Q: The target is a DUF465 domain-containing protein from Betaproteobacteria, with this sequence: MTMSDPYHTQLQARIEALASEHRDLERLIGQLVETPVPDTLRLRRLKKRKLLVKDQLTALQRELAPDVRA

The starting binder is a nanobody, numbered sequentially along its chain: QVQLVESGGGSVQAGGSLRLSCAASGRTDDTYAMAWFRQAPGKERENVAVILIDTGITYYAESVKGRFTISRDNAKNTVYLQMNSLKPEDTAVYYCAASKDVRGREGNPSDYNYWGQGTQVTVSS

The predicted pose of the binder on its target:
């Protein structure tokens, strides 16, 4: 893959954005679990969003990675 | 239901600044993303900026990077668009929009189900 391939550059940028959001959701979920009386509806929503972000991240990573057996 | 009300539009000379506000009300607790879009006469509606509500992550159209800033007031369910160094090509109706779907990060209008009425921004040379 080359730096001049706009499709791969855009795909890598999307992957980096999703990875960053996933890390931020993990951090936020961790903070909420440490609260003495956590908001269970918000926590459930954030966990669902984290799973959806991870699914998109995995799909894009597969699209970028060559399926080549060396 | 989410209701969105924009304000802050108006006329300015090129190089000037405006700040748009978007107040959200209704069932906002599961909103994933809010965004600003704009539509100039005869053109398709285009994304200007996106903010992810839970994380605060922001995205910008290339044409506005460095000049526009999207931000959120956590206490008021209000999103802002600070527009600096305005150019005549920024003239458009600006819309606030909200999405409850994680695809809203991409800034596609079809992923946004809640829209404000729009506010006119006019930049004269």
């Amino acid at each position: 893959m080359t730096m001049s391939d706009p499709y791969h550059t855009q795909l890598q940028a999307r992957i980096e954005a999703l990875a960053s959001e996933h890390r931020d959701l993990e951090r936020l979920i961790g903070q909420l679990v440490e609260t003495p009386v956590p908001d269970t509806l918000r926590l459930r929503r954030l966990k669902k969003r984290k799973l959806l972000v991870k699914d998109q991240l995995t799909a894009l990573q597969r699209e970028l990675a060559p399926d080549v057996r060396a | 239901q989410v209701q969105l009300v924009e304000s802050g539009g108006g006329s300015v000379q090129a190089g000037g600044s405006l700040r748009l506000s978007c107040a959200a009300s209704g069932r906002t607790d599961d909103t994933y993303a809010m965004a600003w879009f704009r539509q100039a006469p005869g053109k398709e509606r285009e994304n200007v900026a996106v903010i992810l509500i839970d994380t605060g992550i922001t995205y910008y159209a290339e044409s506005v990077k460095g000049r526009f800033t999207i931000s959120r007031d956590n206490a008021k369910n209000t999103v802002y668009l600070q527009m600096n160094s305005l150019k005549p090509e920024d003239t458009a109706v600006y819309y606030c929009a909200a999405s409850k779907d994680v695809r809203g990060r991409e800034g596609n209008p079809s992923d946004y189900n809640y829209w404000g009425q729009g506010t006119q921004v006019t930049v004269s040379s």

Where do they meet?

A: On a helical surface of the target. The binder's CDR1 lies against target Arg45, Arg49 and Glu21, CDR2 runs from Ala17 and Glu21 across to Leu46 and Arg49, and CDR3 reaches Arg14, Leu18 and Glu21. All structures and outcomes here are computed predictions, not measurements.

Q: Each variant mutates the parent, the best binder so far. What does Y32T do? This CDR1 tyrosine hydrogen-bonds to target Glu21 and packs against both Glu21 and Arg49.

A: The variant ranks worse, and the model cannot place it with confidence. Threonine keeps a hydroxyl but is probably too short to span those two target residues as the ring does.

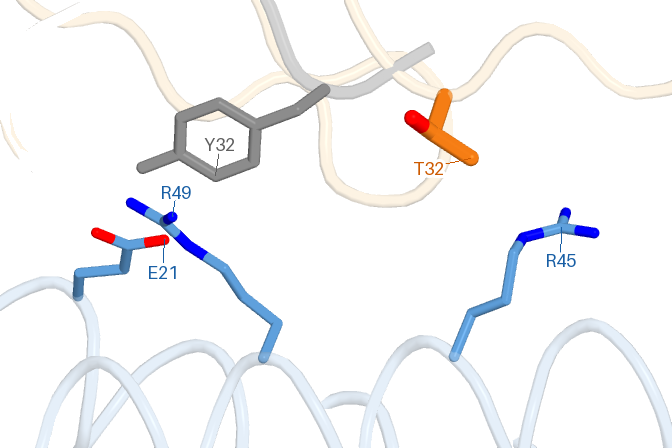
Y32T beside target Glu21, Arg45 and Arg49, with the old side chain gray, the new one orange and target residues blue. In every panel, a dashed line is a polar contact in that particular model; the text counts only contacts that most of the models share.

Q: What about L52Y with Y59R in CDR2? The binder's Leu52 rests on target Glu21, and its Tyr59 on target Ala17.

A: Predicted affinity is lower, and no reliable pose emerges. A ring at 52 may crowd Glu21, or arginine may cover the small, nonpolar Ala17 poorly.

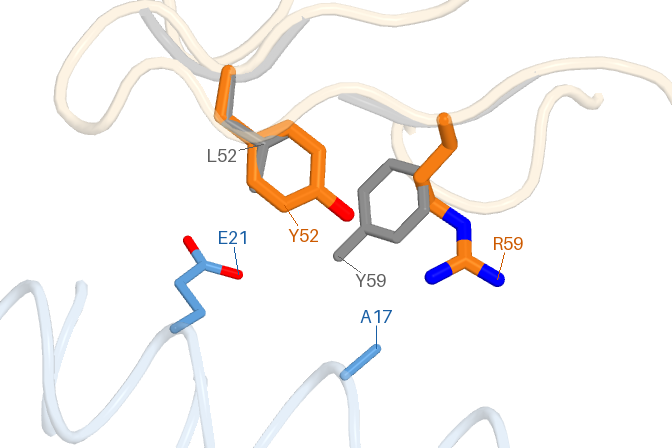
L52Y and Y59R with target Ala17 and Glu21.

Q: D30E and Y32W both enlarge CDR1 residues. Asp30 leans on target Arg45 and makes a backbone hydrogen bond with Arg49, while Tyr32 spans target Glu21 and Arg49. How do they fare?

A: This is a poorer predicted binder, with an uncertain placement. Tryptophan lacks the hydroxyl that likely bonds to Glu21, though the longer acid at 30 could also matter.

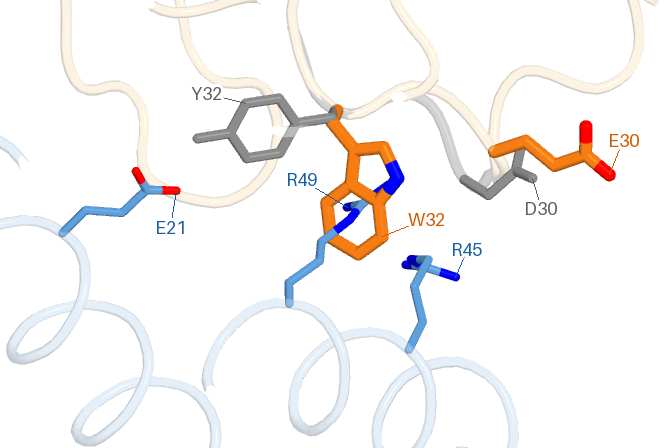
D30E and Y32W near target Glu21, Arg45 and Arg49.

Q: In CDR3, Val102 touches the target's own Leu52, and Glu106 forms a salt bridge with target Arg14. What comes of V102W with E106D?

A: By the model, binding becomes less likely, and the pose is unresolved. Tryptophan may be too bulky, or aspartate too short to reach Arg14.

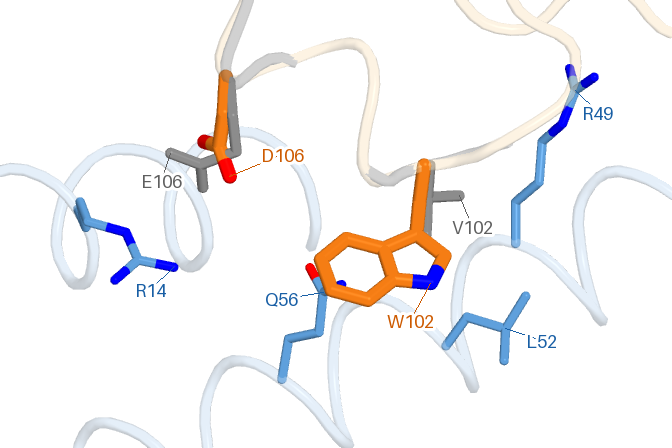
V102W and E106D with target Arg14, Arg49, Leu52 and Gln56.

Q: And Y32Q with I57T? The binder's Tyr32 and Ile57 both pack against target Glu21, the tyrosine also hydrogen-bonding to it.

A: The pair ranks worse and yields no dependable complex. Glutamine can donate a hydrogen bond but offers target Arg49 no ring, a plausible cost that cannot be separated from the change at 57.

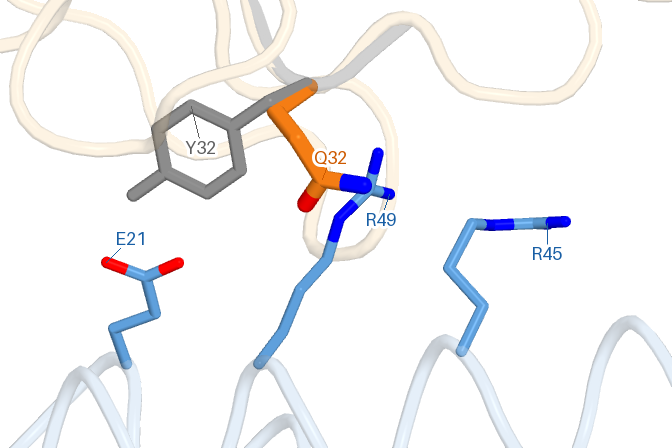
Y32Q near target Glu21, Arg45 and Arg49.

Q: D29W and D30F put aromatics in CDR1, where Asp29 and Asp30 make backbone hydrogen bonds with target Arg45 and Arg49, respectively. What happens?

A: Predicted affinity falls, with no settled pose. Backbone bonds could survive in principle, but the rings may reshape the loop, and two negative charges vanish beside a positive patch.

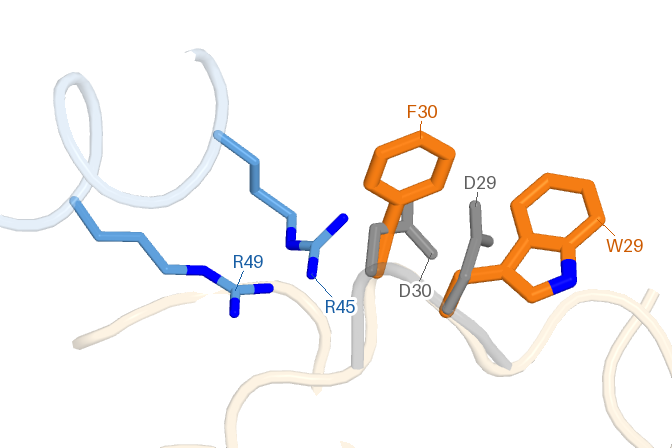
D29W and D30F by target Arg45 and Arg49.

Q: L52T and I57Q make two CDR2 positions polar. The binder's Leu52 and Ile57 both lie against target Glu21. How does that compare?

A: It ranks better and becomes the parent. Thr52 only grazes Glu21, while Gln57 keeps that packing and adds a hydrogen bond to target Asp24. Elsewhere, binder Val102 gains target Val53, and binder Arg105 gains Ala17 but loses a hydrogen bond to Gln56. Polar groups probably suit this acidic patch, though neither mutation is isolated.

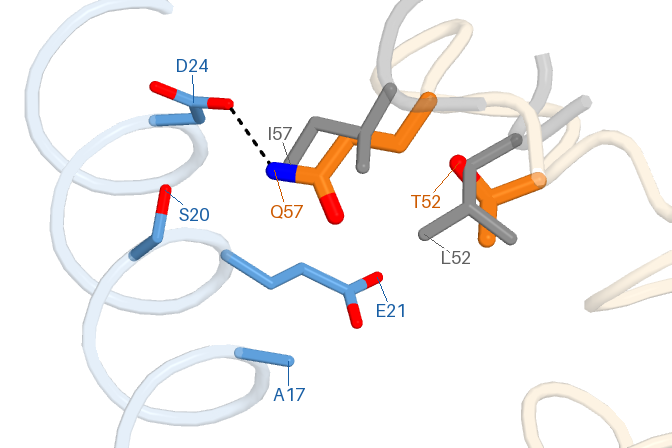
L52T and I57Q with target Ala17, Ser20, Glu21 and Asp24.

Q: What about K100P with R105G in CDR3? Lys100 just brushes target Arg49. Arg105 forms a salt bridge with target Glu21, packs on Ala17 and Leu18, and hydrogen-bonds to the Ala17 backbone.

A: The variant is far less likely to bind, by the model, and its position is unclear. Glycine removes a well-connected side chain, and both mutations could alter the loop's shape.

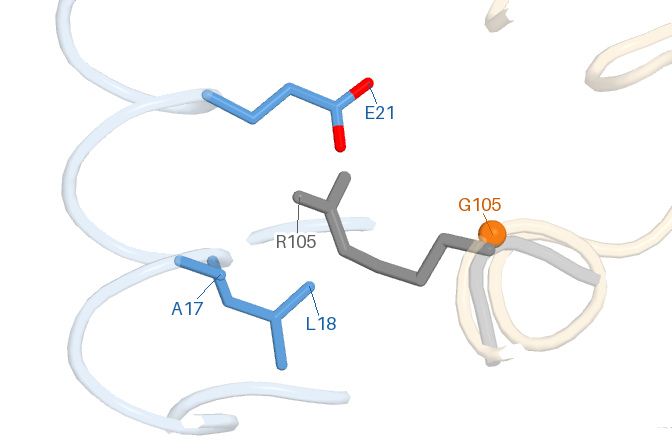
R105G beside target Ala17, Leu18 and Glu21.

Q: Asp101, also in CDR3, makes no consistent contact with the target. What does D101S do?

A: It ranks far worse, without a trustworthy pose. The contacts do not explain this; the aspartate may support the loop's own structure.

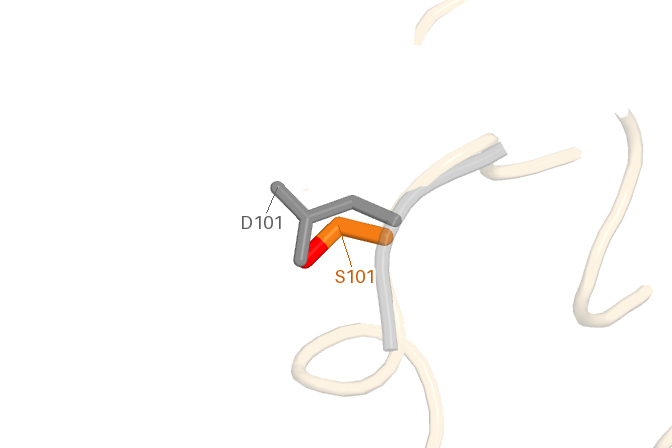
D101S, with no target residue near enough to be drawn.

Q: R105L and E106F swap charges for hydrophobic groups. Binder Arg105 pairs with target Glu21 and covers Ala17 and Leu18, and binder Glu106 pairs with target Arg14. What is the result?

A: A better predicted binder, and both mutations are carried forward. Leu105 still covers Ala17 and Leu18, Phe106 lies on Arg14 and Leu18, and binder Thr52 now packs against Glu21. Burying this nonpolar stretch apparently outweighs the two lost salt bridges, which are often worth little when exposed to water.

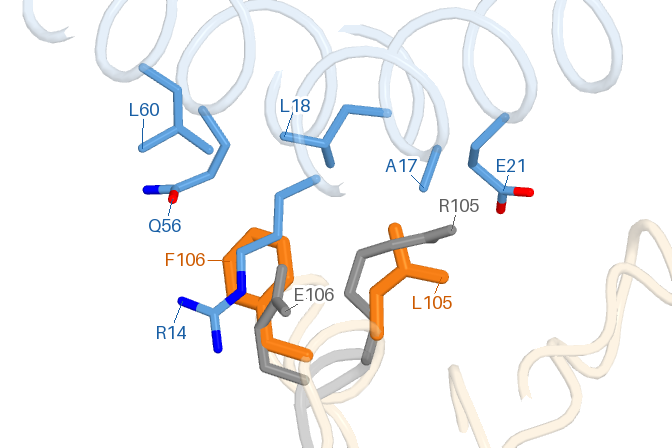
R105L and E106F among target Arg14, Ala17, Leu18 and Glu21.

Q: How about T55E, Y59F and V102A together? In CDR2, Thr55 hydrogen-bonds to target Glu21 and touches Asp24 and Leu25, and Tyr59 rests on target Ala17. Binder Val102 meets target Leu52 and Val53.

A: Predicted affinity is much lower, and the model finds no convincing arrangement. Glutamate between two target acids is a likely problem, but the lost hydroxyl at 59 and reduced bulk at 102 may contribute.

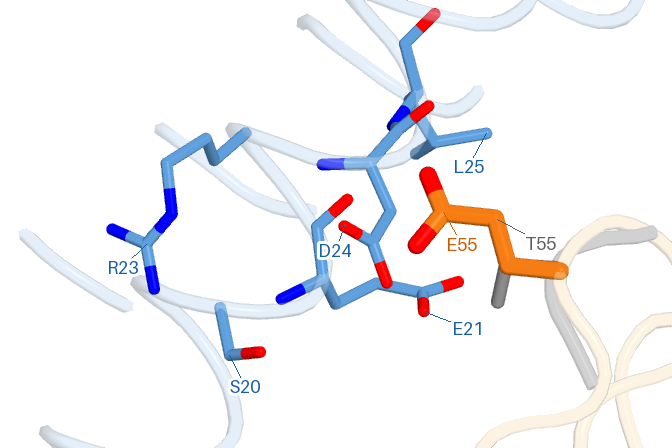
T55E near target Glu21, Asp24 and Leu25.

Q: Back in CDR1, Asp29 has its backbone bond with target Arg45, and Tyr32 contacts target Glu21 and Arg49. What do D29P and Y32V do?

A: They rank far worse, leaving the pose in doubt. Valine supplies neither ring nor hydroxyl, and proline may constrain the loop unhelpfully.

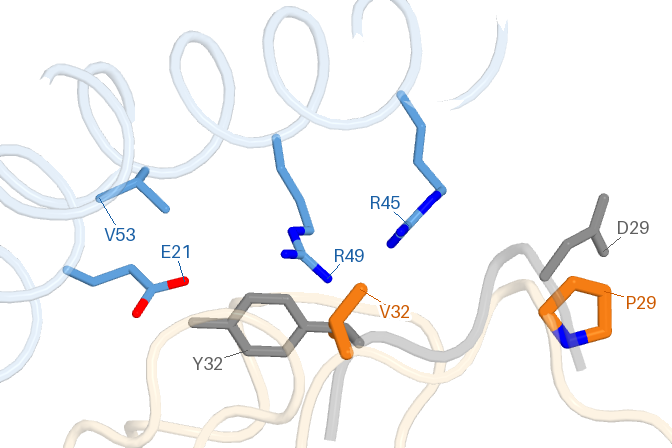
D29P and Y32V with target Glu21, Arg45, Arg49 and Val53.

Q: The binder's Thr52 packs against target Glu21. What about T52A alone?

A: The model rates it far less likely to bind and cannot seat it reliably. Alanine probably offers Glu21 too little, having neither the bulk of leucine nor the hydroxyl of threonine.

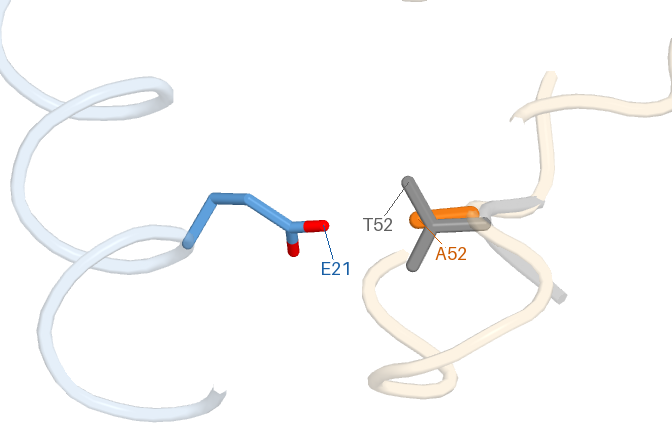
T52A beside target Glu21.

Q: And D30Y with F106S? Binder Asp30 makes a backbone bond with target Arg49, and binder Phe106 covers target Arg14 and Leu18.

A: That is a much poorer predicted binder, with no clear pose. Serine would leave the patch around Leu18 uncovered, while tyrosine removes an acid near the target's arginines. Either could be responsible.

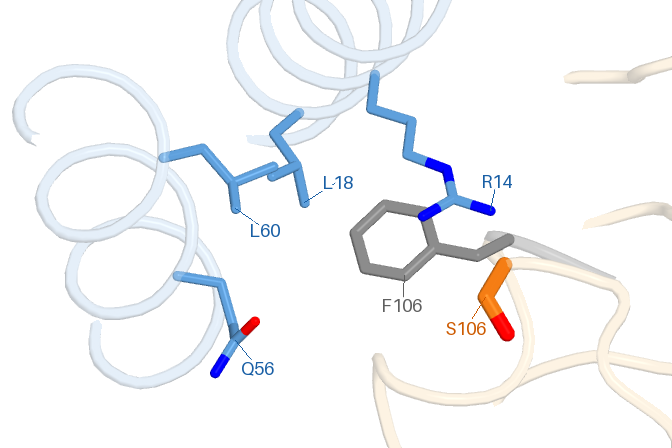
F106S with target Arg14, Leu18, Gln56 and Leu60.

Q: What of T31E, T55N and Y59F? On the binder, Thr31 makes a backbone bond with target Arg49, Thr55 fits against Glu21, Asp24 and Leu25, and Tyr59 touches Ala17.

A: The combination ranks far worse, and its placement is unreliable. Asparagine may not reproduce threonine's mix of hydroxyl and methyl. However, both variants that change 55 also carry Y59F, so the cause stays open.

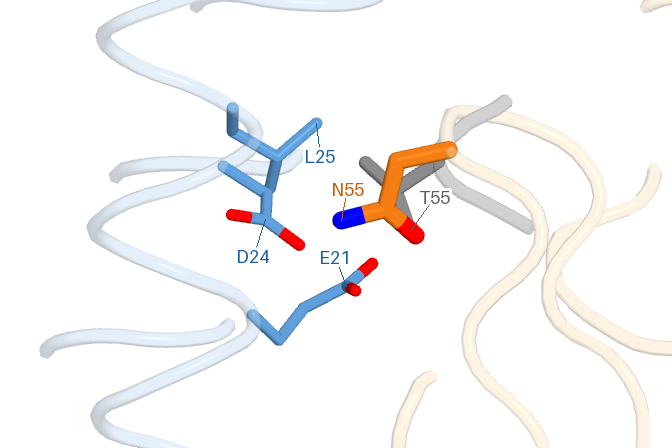
T55N against target Glu21, Asp24 and Leu25.

Q: Asp54 in CDR2 forms a salt bridge with target Arg49 and touches Leu46, and binder Val102 contacts target Leu52 and Val53. How do D54Q and V102W fare?

A: Predicted affinity drops sharply, with no firm pose. Neutral glutamine gives up the salt bridge, and tryptophan may again be too large at 102.

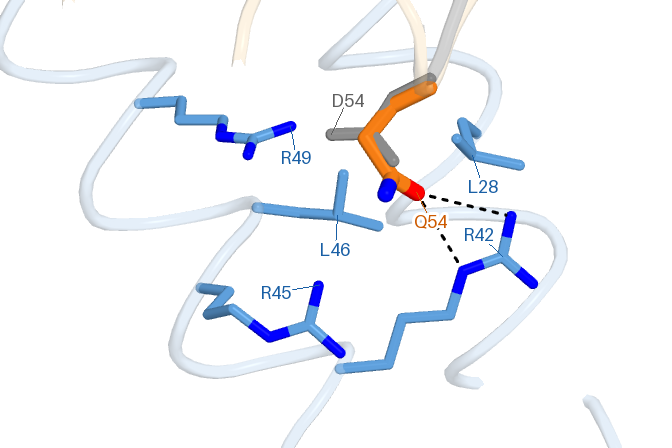
D54Q near target Arg45, Leu46 and Arg49.

Q: Binder Gln57 now hydrogen-bonds to target Ser20 and Asp24 and packs on Ser20 and Glu21. What does Q57R do?

A: By the model it is more likely to bind, making it the new parent. Arg57 stays against Ser20 and forms a salt bridge with Asp24. As the only mutation, it earns the credit, probably because a charge pair replaces neutral hydrogen bonds on an acidic surface.

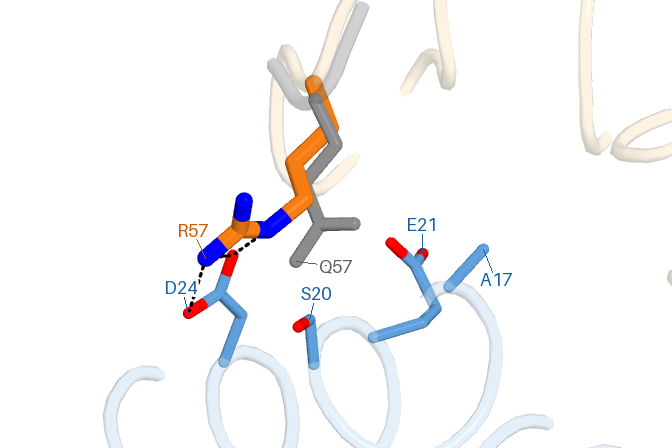
Q57R with target Ser20, Glu21 and Asp24.

Q: What about T52S, K100L and N108S? Binder Thr52 rests on target Glu21. In CDR3, Lys100 has no lasting target contact, and Asn108 only skims target Arg14.

A: The variant ranks better, and all three are kept. Ser52 hydrogen-bonds to Glu21, while Leu100 and Ser108 make no steady contact. Binder Asp29 gains a backbone bond with target Arg49, Val102 loses target Leu52, and Leu105 loses target Leu18. The serine's bond is a plausible reason, but indirect effects of the other two remain possible.

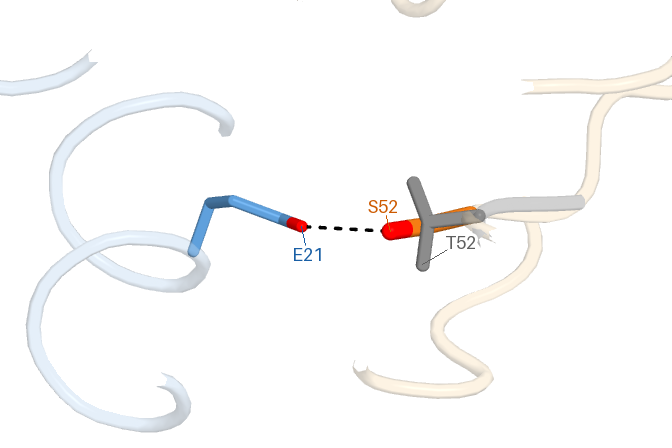
T52S next to target Glu21.

Q: With binder Ser52 hydrogen-bonded to target Glu21, what does S52D do?

A: It is a far poorer predicted binder and has no well-defined pose. Aspartate likely repels Glu21, replacing a hydrogen-bond donor with a like charge.

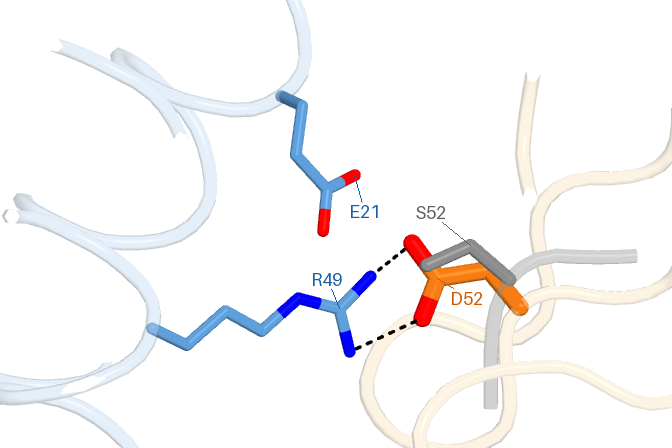
S52D with target Glu21 and Arg49.

Q: Which design is best overall?

A: The one carrying L52S, I57R, K100L, R105L, E106F and N108S. It ranks far better than the start, and its interface is predicted with confidence.

Its sequence is: QVQLVESGGGSVQAGGSLRLSCAASGRTDDTYAMAWFRQAPGKERENVAVISIDTGRTYYAESVKGRFTISRDNAKNTVYLQMNSLKPEDTAVYYCAASLDVRGLFGSPSDYNYWGQGTQVTVSS

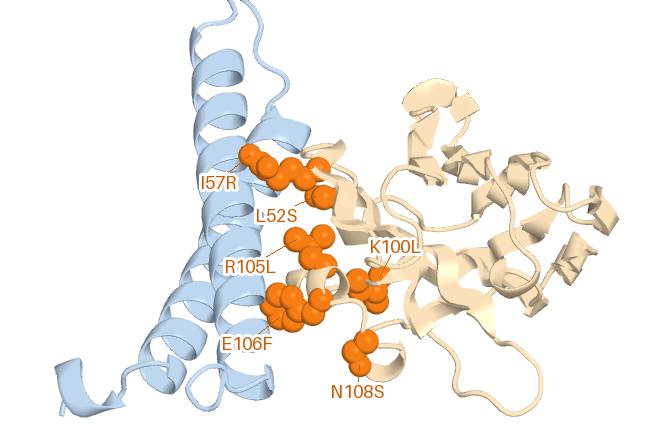
The final complex, with the target pale blue, the binder pale orange and side chains that differ from the start as orange spheres.

Q: What does this target want from a binder?

A: The predictions favor hydroxyls around target Glu21, supplied by binder Tyr32, Ser52 and Thr55, and a positive Arg57 facing target Asp24. Target Arg45 and Arg49 pair with binder Asp54, and Arg49 also takes backbone hydrogen bonds from binder positions 29 to 31.

In CDR3 they favor hydrophobic side chains: Phe106 on target Arg14, Leu18 and Leu60, Val102 on Leu18, Val53 and Gln56, and Leu105 against Glu21. Binder Tyr59 covers target Ala17. Several of these preferences rest on combined mutations and are tentative.

The clearest things to avoid in the binder, each seen alone, are alanine or aspartate at 52, threonine in place of Tyr32, and serine in place of Asp101, even though Asp101 makes no steady target contact. With less certainty, the predictions also disfavor aromatics at 29 and 30, neutralizing 54, an acid at 55 and tryptophan at 102.